# Shaping a minibinder against the ATP synthase delta subunit

The starting design is a 76-residue minibinder that lies against strands of the mitochondrial ATP synthase F(1) complex subunit delta from Ascidiacea. All structures and binding effects here are computed, not measured.

Target: MSSVVLRLCSRTARAVTRVAAFKPQHRNYAEAAAAVAQPGQMLFTFAAPAEAYYESSTAVRQVDVSTSTGSIGILANHVPTLGVLQPGVITVYETEGAVKKFFVSSGSYCVNEDASVQINAEEAVPIEQLDKDLARANLTKAQSQLSSATTETGKVEAQIAIECNEAIINAV

Starting design: MKIKALKPYPFKGGIPVEQEVLNEFKRYFPVVPYEEDGKTYEAFLQMESEDSYLLMILVDGKMRQAYIPKEDVEIQ

A model of the two together, with the target as the first chain:
Amino acid sequence: MSSVVLRLCSRTARAVTRVAAFKPQHRNYAEAAAAVAQPGQMLFTFAAPAEAYYESSTAVRQVDVSTSTGSIGILANHVPTLGVLQPGVITVYETEGAVKKFFVSSGSYCVNEDASVQINAEEAVPIEQLDKDLARANLTKAQSQLSSATTETGKVEAQIAIECNEAIINAV
Amino acid sequence: MKIKALKPYPFKGGIPVEQEVLNEFKRYFPVVPYEEDGKTYEAFLQMESEDSYLLMILVDGKMRQAYIPKEDVEIQ
């Protein structure tokens, strides 16, 4: 089982290390209209820079996301909303009964009036790729970085790394 | 960094956001000025791919999302 290092957990230069092999959903909105949700369906997209796990899929009945106020469930009839993803588990419930779990370090979620749901994650991996022991080591490193940080930016980066590694430890 | 749109770009939606949500966006995402049609907006750069920016743009208390091709903007 391979270990995966999330950028937010290790606090490297994020803008410099973007993965160029995957394009975010780059569509003229008119071109996306071919995948139209029927009544009672959501049109679900879940993508990160490295890969898209779902693209305008109608095969998802519910998605649970982690927010600053707790876990929320998004169904097809959810009211329009927008927020920031907290480090944590996203659970996808497919209409055929499969349940898939992913860990995200950060990102945003958006529920639109047209029943489209978009999750754009900064980093996302299937939960099976997480390494709890590596997360504990990275947590210790992040705590040391916080203690030695001399700038507000450095403190925020270290705090986010602490939060992300704690979330990994709790998820596995 | 400032992003200037070379032509008007249609944005999806408009979701009212509270200050708490804006503070969370500022904590995780770079804030950049976005100029369109002579007006300047506060935007959050969420992702950058090889040929596009994913922006969340705040207009009159409502947040809007767009993938904007890099060819359609000028960086200042």
């Amino acid at each position: 089982m391979s270990s995966v290092v999330l950028r937010l957990c290790s606090r490297t230069a994020r803008a410099v290390t973007r993965v160029a092999a995957f394009k975010p959903q780059h569509r003229n909105y008119a071109e996306a209209a071919a995948a139209v949700a029927q009544p009672g369906q959501m049109l679900f997209t879940f993508a990160a820079p490295a890969e898209a796990y779902y693209e305008s899929s109608t095969a998802v009945r519910q998605v649970d996301v982690s927010t600053s106020t707790g876990s929320i469930g998004i169904l097809a009839n959810h009211v329009p909303t927008l927020g920031v993803l907290q480090p944590g588990v996203i659970t996808v419930y497919e209409t055929e009964g499969a349940v898939k779990k992913f860990f995200v370090s950060s990102g945003s979620y958006c529920v639109n009036e047209d029943a489209s749901v978009q999750i754009n994650a900064e980093e996302a991996v299937p939960i099976e790729q997480l390494d709890k022991d590596l997360a504990r080591a990275n947590l210790t490193k992040a705590q040391s970085q916080l203690s030695s940080a001399t700038t507000e930016t450095g403190k925020v980066e270290a705090q986010i790394a602490i939060e992300c590694n704690e979330a990994i430890i709790n998820a596995v | 960094m400032k992003i200037k749109a070379l032509k008007p770009y249609p944005f999806k939606g408009g979701i009212p956001v509270e200050q708490e949500v804006l503070n969370e966006f500022k904590r995780y995402f770079p804030v950049v000025p976005y100029e369109e049609d002579g007006k300047t907006y506060e935007a959050f750069l969420q992702m950058e791919s090889e040929d596009s920016y994913l922006l969340m743009i705040l207009v009159d208390g409502k947040m809007r999302q767009a993938y904007i091709p890099k060819e359609d903007v000028e960086i200042q």

The binder's first helix sets F25 against target L82, G83, V84 and S108, while binder R27 and Y28 reach I160 and E163 on a target helix. From the binder's strands, Q46 hydrogen-bonds to target S108 and Y67 to target N120.

## Mutant 1

F to M at position 25, with E to D at position 48, is predicted to be neutral. In the binder's helix, methionine keeps the ring's contacts with target L82 and V84 but gives up G83 and S108, so a flexible hydrophobic chain may suffice. Binder D48 only grazes target P49. The starting design stays.

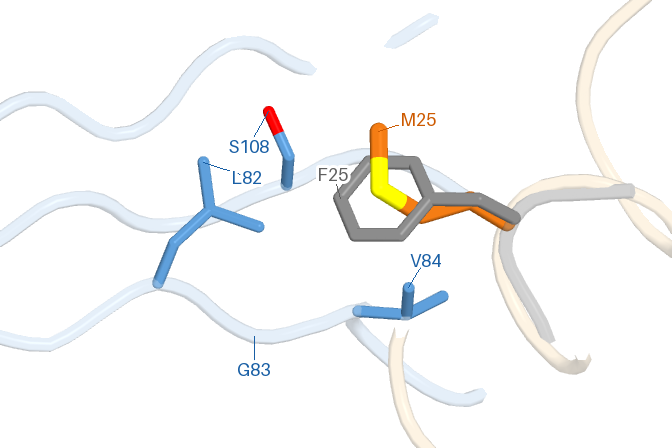
F to M at position 25 beside target L82, G83, V84 and S108, with the old side chain gray, the new one orange and target residues blue. In every panel, a dashed line is a polar contact in that particular model; the text goes by what most predictions agree on, which may be fewer bonds.

## Mutant 2

A to P at position 5 and M to F at position 56 together outperform the start by a wide margin in silico. On the binder's fourth strand, F56 rests against target L82 and S108, which methionine only brushed. The broader ring may fill that space better, though P5, away from the interface, could also contribute. Both substitutions carry forward.

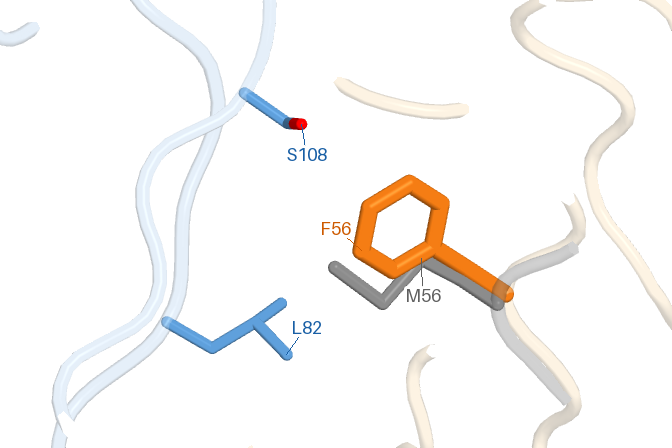
M to F at position 56, with target L82 and S108.

## Mutant 3

With R to H at position 27 and E to D at position 48, the design comes out behind in the prediction. Binder H27, shorter and mostly uncharged, still touches target I160 but loses the salt bridge to E163. In the best design so far, E48 makes backbone hydrogen bonds with target T17 and V19 and a salt bridge with R18; aspartate just leans on V16. Either loss could matter, and neither substitution is kept.

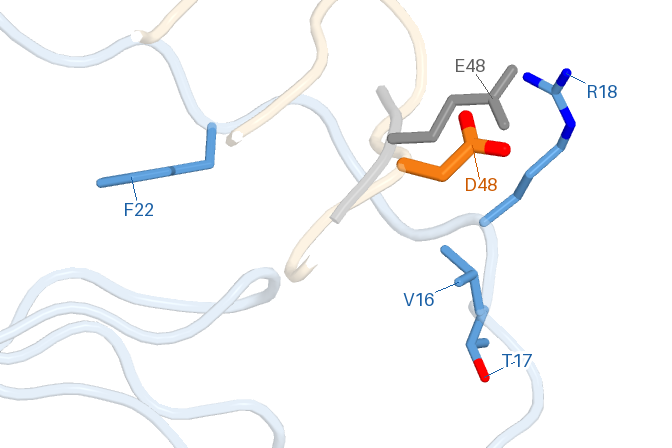
E to D at position 48, with target V16, T17, R18 and F22.

## Mutant 4

E to R at position 48 and F to T at position 56 are predicted to be tolerated, without improving on the best design so far. The binder repositions: R48 gives up the bonds to target T17 through V19, and T56 no longer reaches target L82 or S108. New hydrogen bonds to target S68 and R11 may compensate, so neither original residue looks indispensable. The pair is set aside.

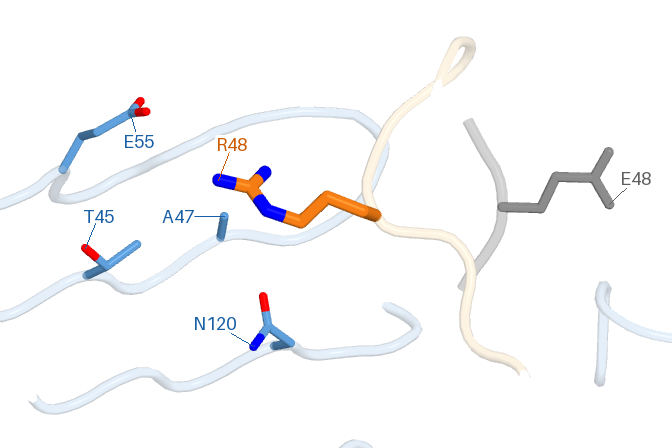
E to R at position 48, with the old binder overlaid on the new pose near target T45, A47, E55 and N120.

## Mutant 5

Changing P to A at position 33 and S to E at position 52 is predicted to be advantageous. Binder E52, on the fourth strand, keeps serine's contact with target F22 and adds a hydrogen bond to Q25, plausibly thanks to its longer reach. Position 33 stays off the interface, but its share cannot be separated out. This becomes the best design so far.

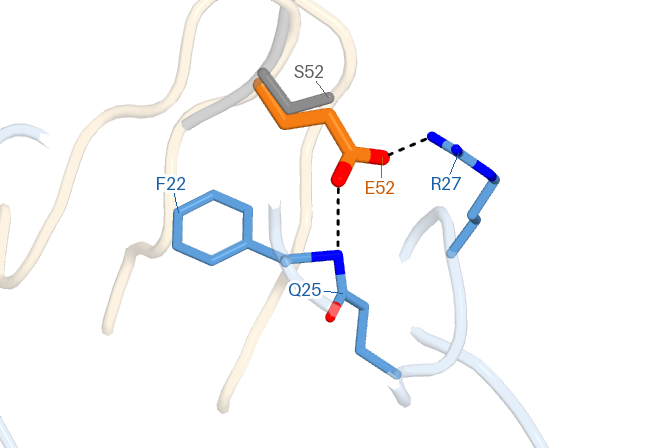
S to E at position 52, with target F22, Q25 and R27.

## Mutant 6

This mutant combines V to T at position 21, F to Y at position 29 and L to P at position 45, and it underperforms in silico. Binder Y29 hydrogen-bonds to the target backbone at G107 and S108 but loses phenylalanine's contacts with V84 and E122. Proline, which suits strands poorly, drops leucine's contact with target V16, while binder position 21 remains marginal. All are discarded.

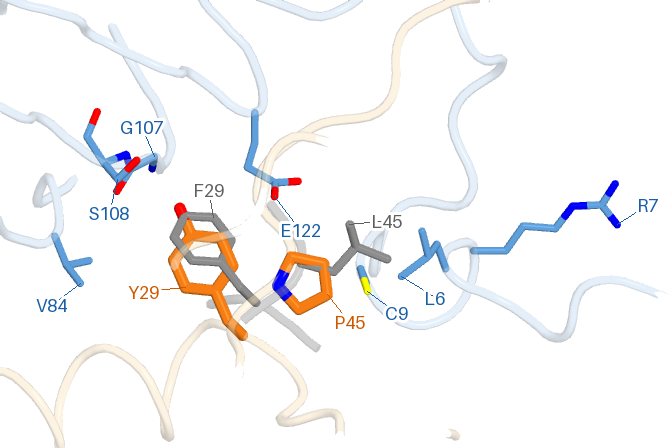
F to Y at position 29 and L to P at position 45, with target residues including V84, G107, S108 and E122.

## Mutant 7

E to L at position 48 with E to S at position 52 comes out level in the prediction. The binder settles differently, with L48 against target N120 and S52 skimming target Y29. Both glutamates' polar bonds vanish, suggesting that an alternative seating can do about as well. The best design so far stands.

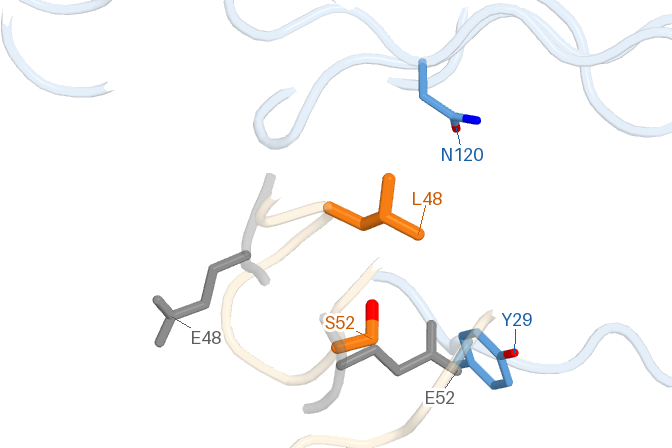
E to L at position 48 and E to S at position 52, with the old binder overlaid on the new pose near target Y29 and N120.

## Mutant 8

M to G at position 47 plus Q to K at position 65 is predicted to be deleterious. Binder M47, on the third strand, nestles among target T17, F22, N120, A121 and E122, a space glycine probably leaves empty. Binder K65 keeps the hydrogen bond to target Q118 and adds another to N120, but leaves C110. Neither is retained.

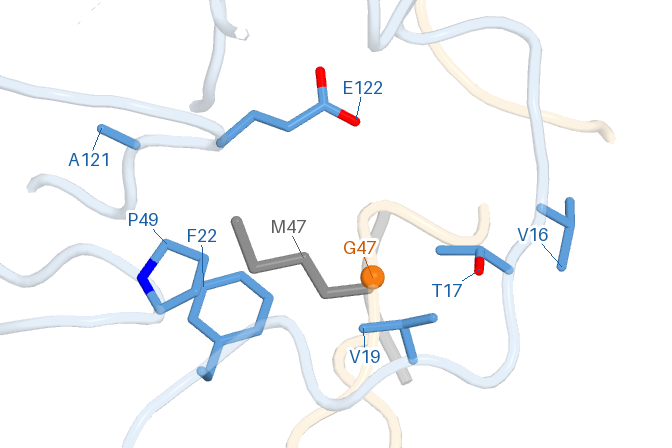
M to G at position 47, with target residues including T17, F22, A121 and E122.

## Mutant 9

Substituting F to H at position 25 and S to M at position 49 puts the design far behind in the prediction. The more polar histidine loses target L82, which both phenylalanine and methionine reached. In a binder loop, small S49 fits against target V19, A21 and F22; the bulkier methionine meets P24 and P49 instead as the binder moves. Both are dropped.

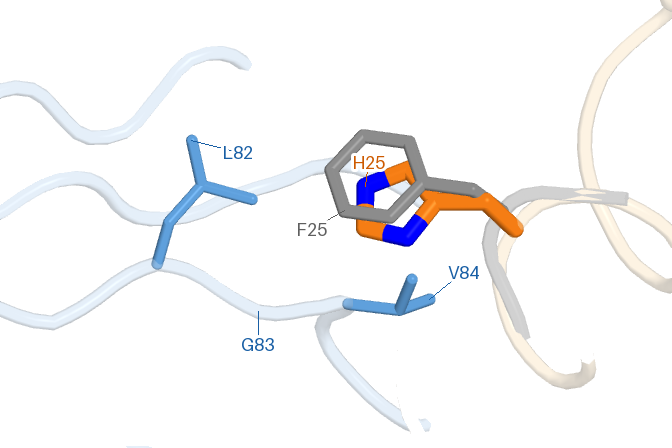
F to H at position 25, with target L82, G83 and V84.

## Mutant 10

Y to V at position 28 and Y to A at position 67 are together predicted to be severely damaging. Binder Y28 spans target V84, S106 and I160, whereas valine reaches only V84. Alanine gives up Y67's contacts with target F22 and Q25 and its hydrogen bond to N120, touching target Y29 in an altered pose. The small replacements probably cannot bridge these gaps, and the tyrosines stay.

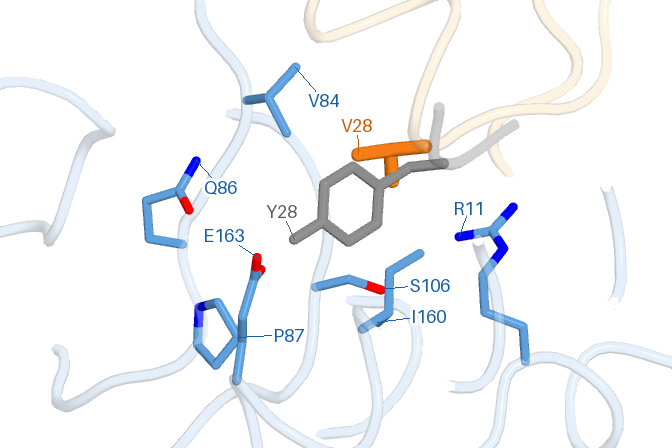
Y to V at position 28, with target residues including V84, S106 and I160.

## Mutant 11

The pairing of Q to N at position 46 and A to N at position 66 underperforms in silico. Shorter by a carbon, binder N46 still hydrogen-bonds to target S108 but loses G107 and the bond to the N120 backbone, and the binder slides. Reach may be the issue, although position 66, off the interface, could affect the fold. Neither carries forward.

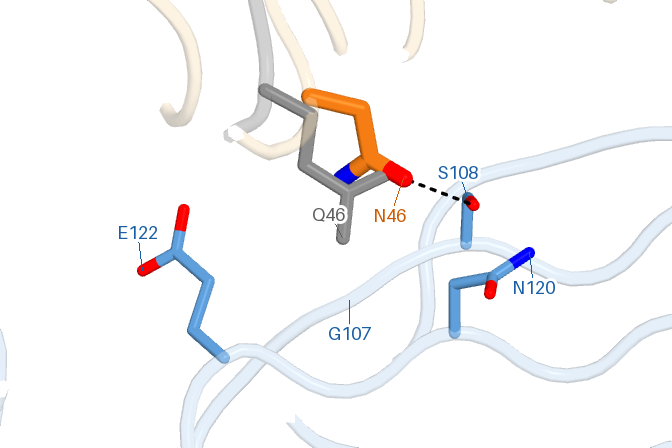
Q to N at position 46, with target G107, S108, N120 and E122.

## Mutant 12

With Y to R at position 28 and F to H at position 29, the mutant falls well behind in the prediction. Binder R28 gains a hydrogen bond to target Q86 and a salt bridge to E163 but abandons S106 and I160. Binder H29 comes away from target V84 and G107. The new polar bonds apparently cannot replace the lost aromatic packing, and the mutant is dropped.

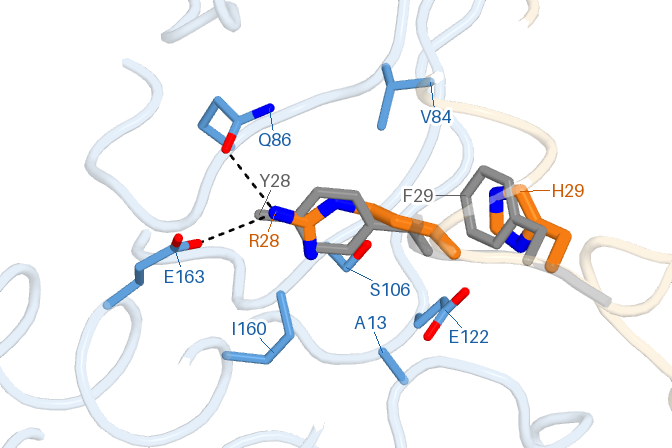
Y to R at position 28 and F to H at position 29, with target residues including V84, Q86, I160 and E163.

## Mutant 13

E to M at position 24, E to L at position 52 and Q to N at position 65 are jointly predicted to be deleterious. The hydrophobic replacements cannot supply the glutamates' hydrogen bonds: binder M24 loses target Q86, and L52 leaves the interface. Binder N65 keeps target Q118 but trades C110 for a bond to N112. No single culprit is isolated, and none is kept.

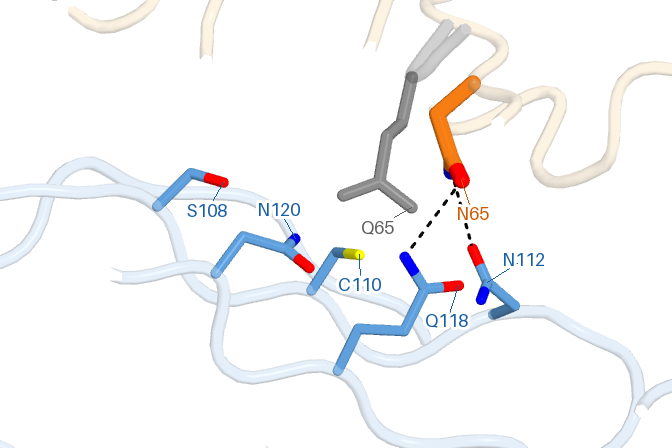
Q to N at position 65, with target residues including C110, N112 and Q118.

## Mutant 14

Combining P to G at position 8, S to V at position 49 and Q to P at position 65 underperforms badly in silico. The binder is displaced, and V49 loses serine's fit against target V19, A21 and F22. Proline cannot hydrogen-bond to target Q118 and may distort the binder's fifth strand. Position 8 touches the target in neither form. The best design so far is unchanged.

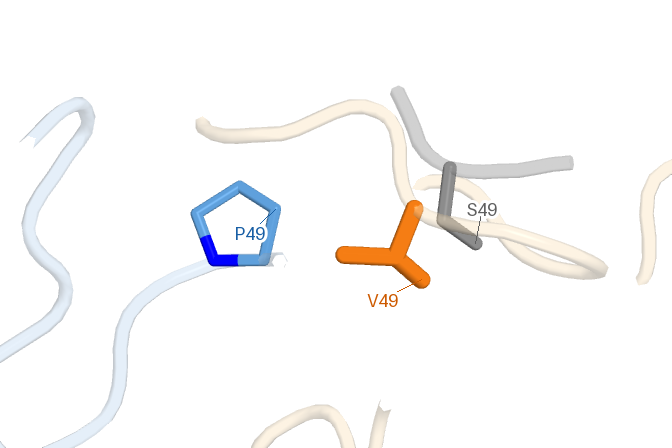
S to V at position 49, with the old binder overlaid on the new pose near target P49.

## Mutant 15

P to G at position 8, E to Q at position 24 and V to I at position 32 are together predicted to be beneficial. Binder Q24 sheds a charge while keeping its contacts with target S68 and V84 and its hydrogen bond to Q86. Binder E20 gains a bond to target S68, and positions 8 and 32 lie off the interface. These modest changes do not clearly explain the gain. All are carried forward.

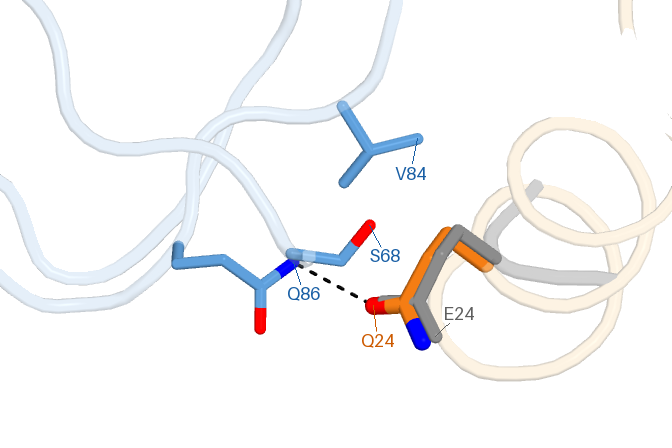
E to Q at position 24, with target S68, V84 and Q86.

## Mutant 16

E to D at position 52, F to T at position 56 and M to D at position 63 come out far behind in the prediction. In the best design so far, binder E52 forms a salt bridge with target R27; aspartate keeps it but loses F22. Binder T56 loses target L82 and S108, D63 puts a charge against hydrophobic L82, and the binder shifts. Since T56 was tolerated in mutant 4, that charge is a plausible suspect. None is adopted.

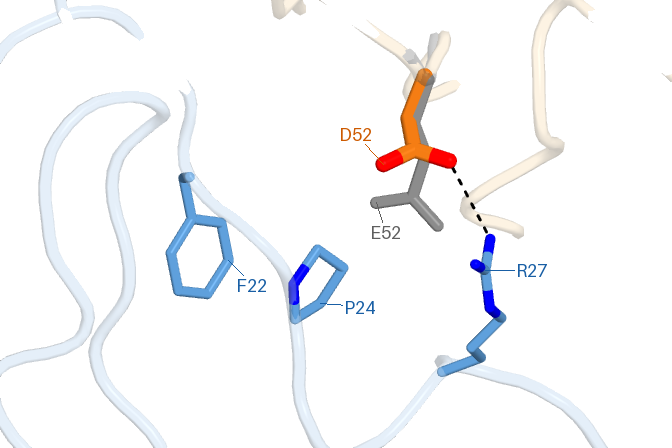
E to D at position 52, with the old binder overlaid on the new pose near target F22, P24 and R27.

## What this target wants from a binder

The best design overall is mutant 15, which far outperforms the start in silico and has a confidently modelled interface. It carries P5, G8, Q24, I32, A33, E52 and F56.

Final design: MKIKPLKGYPFKGGIPVEQEVLNQFKRYFPVIAYEEDGKTYEAFLQMESEDEYLLFILVDGKMRQAYIPKEDVEIQ

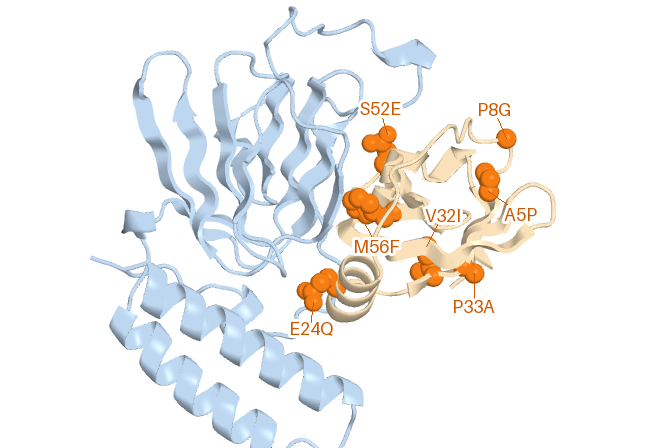
The final complex, with the target pale blue, the binder pale orange and side chains that differ from the start as orange spheres.

Because substitutions were tested in groups, each preference is an inference. The predictions favor hydrophobic cover over target L82 through V84, supplied by binder F25, F56 and M63, with aromatic Y28 and F29 extending it toward target I160 and G107. Around target F22 and N120, they favor substantial side chains at binder M47 and Y67, alongside a small serine at 49.

Polar residues appear to need the right reach: binder Q46 to target S108 and the N120 backbone, Q65 to target Q118, Q24 to target Q86, and binder R27 to target E163. Glutamate suits binder position 52, near target Q25 and R27, though it is not essential, and position 48 accepts varied chemistry.

The predictions disfavor shrinking the large contact residues, enlarging position 49, putting proline at strand positions 45 or 65, and replacing the hydrophobic cover with charged or polar groups, even when those form new bonds.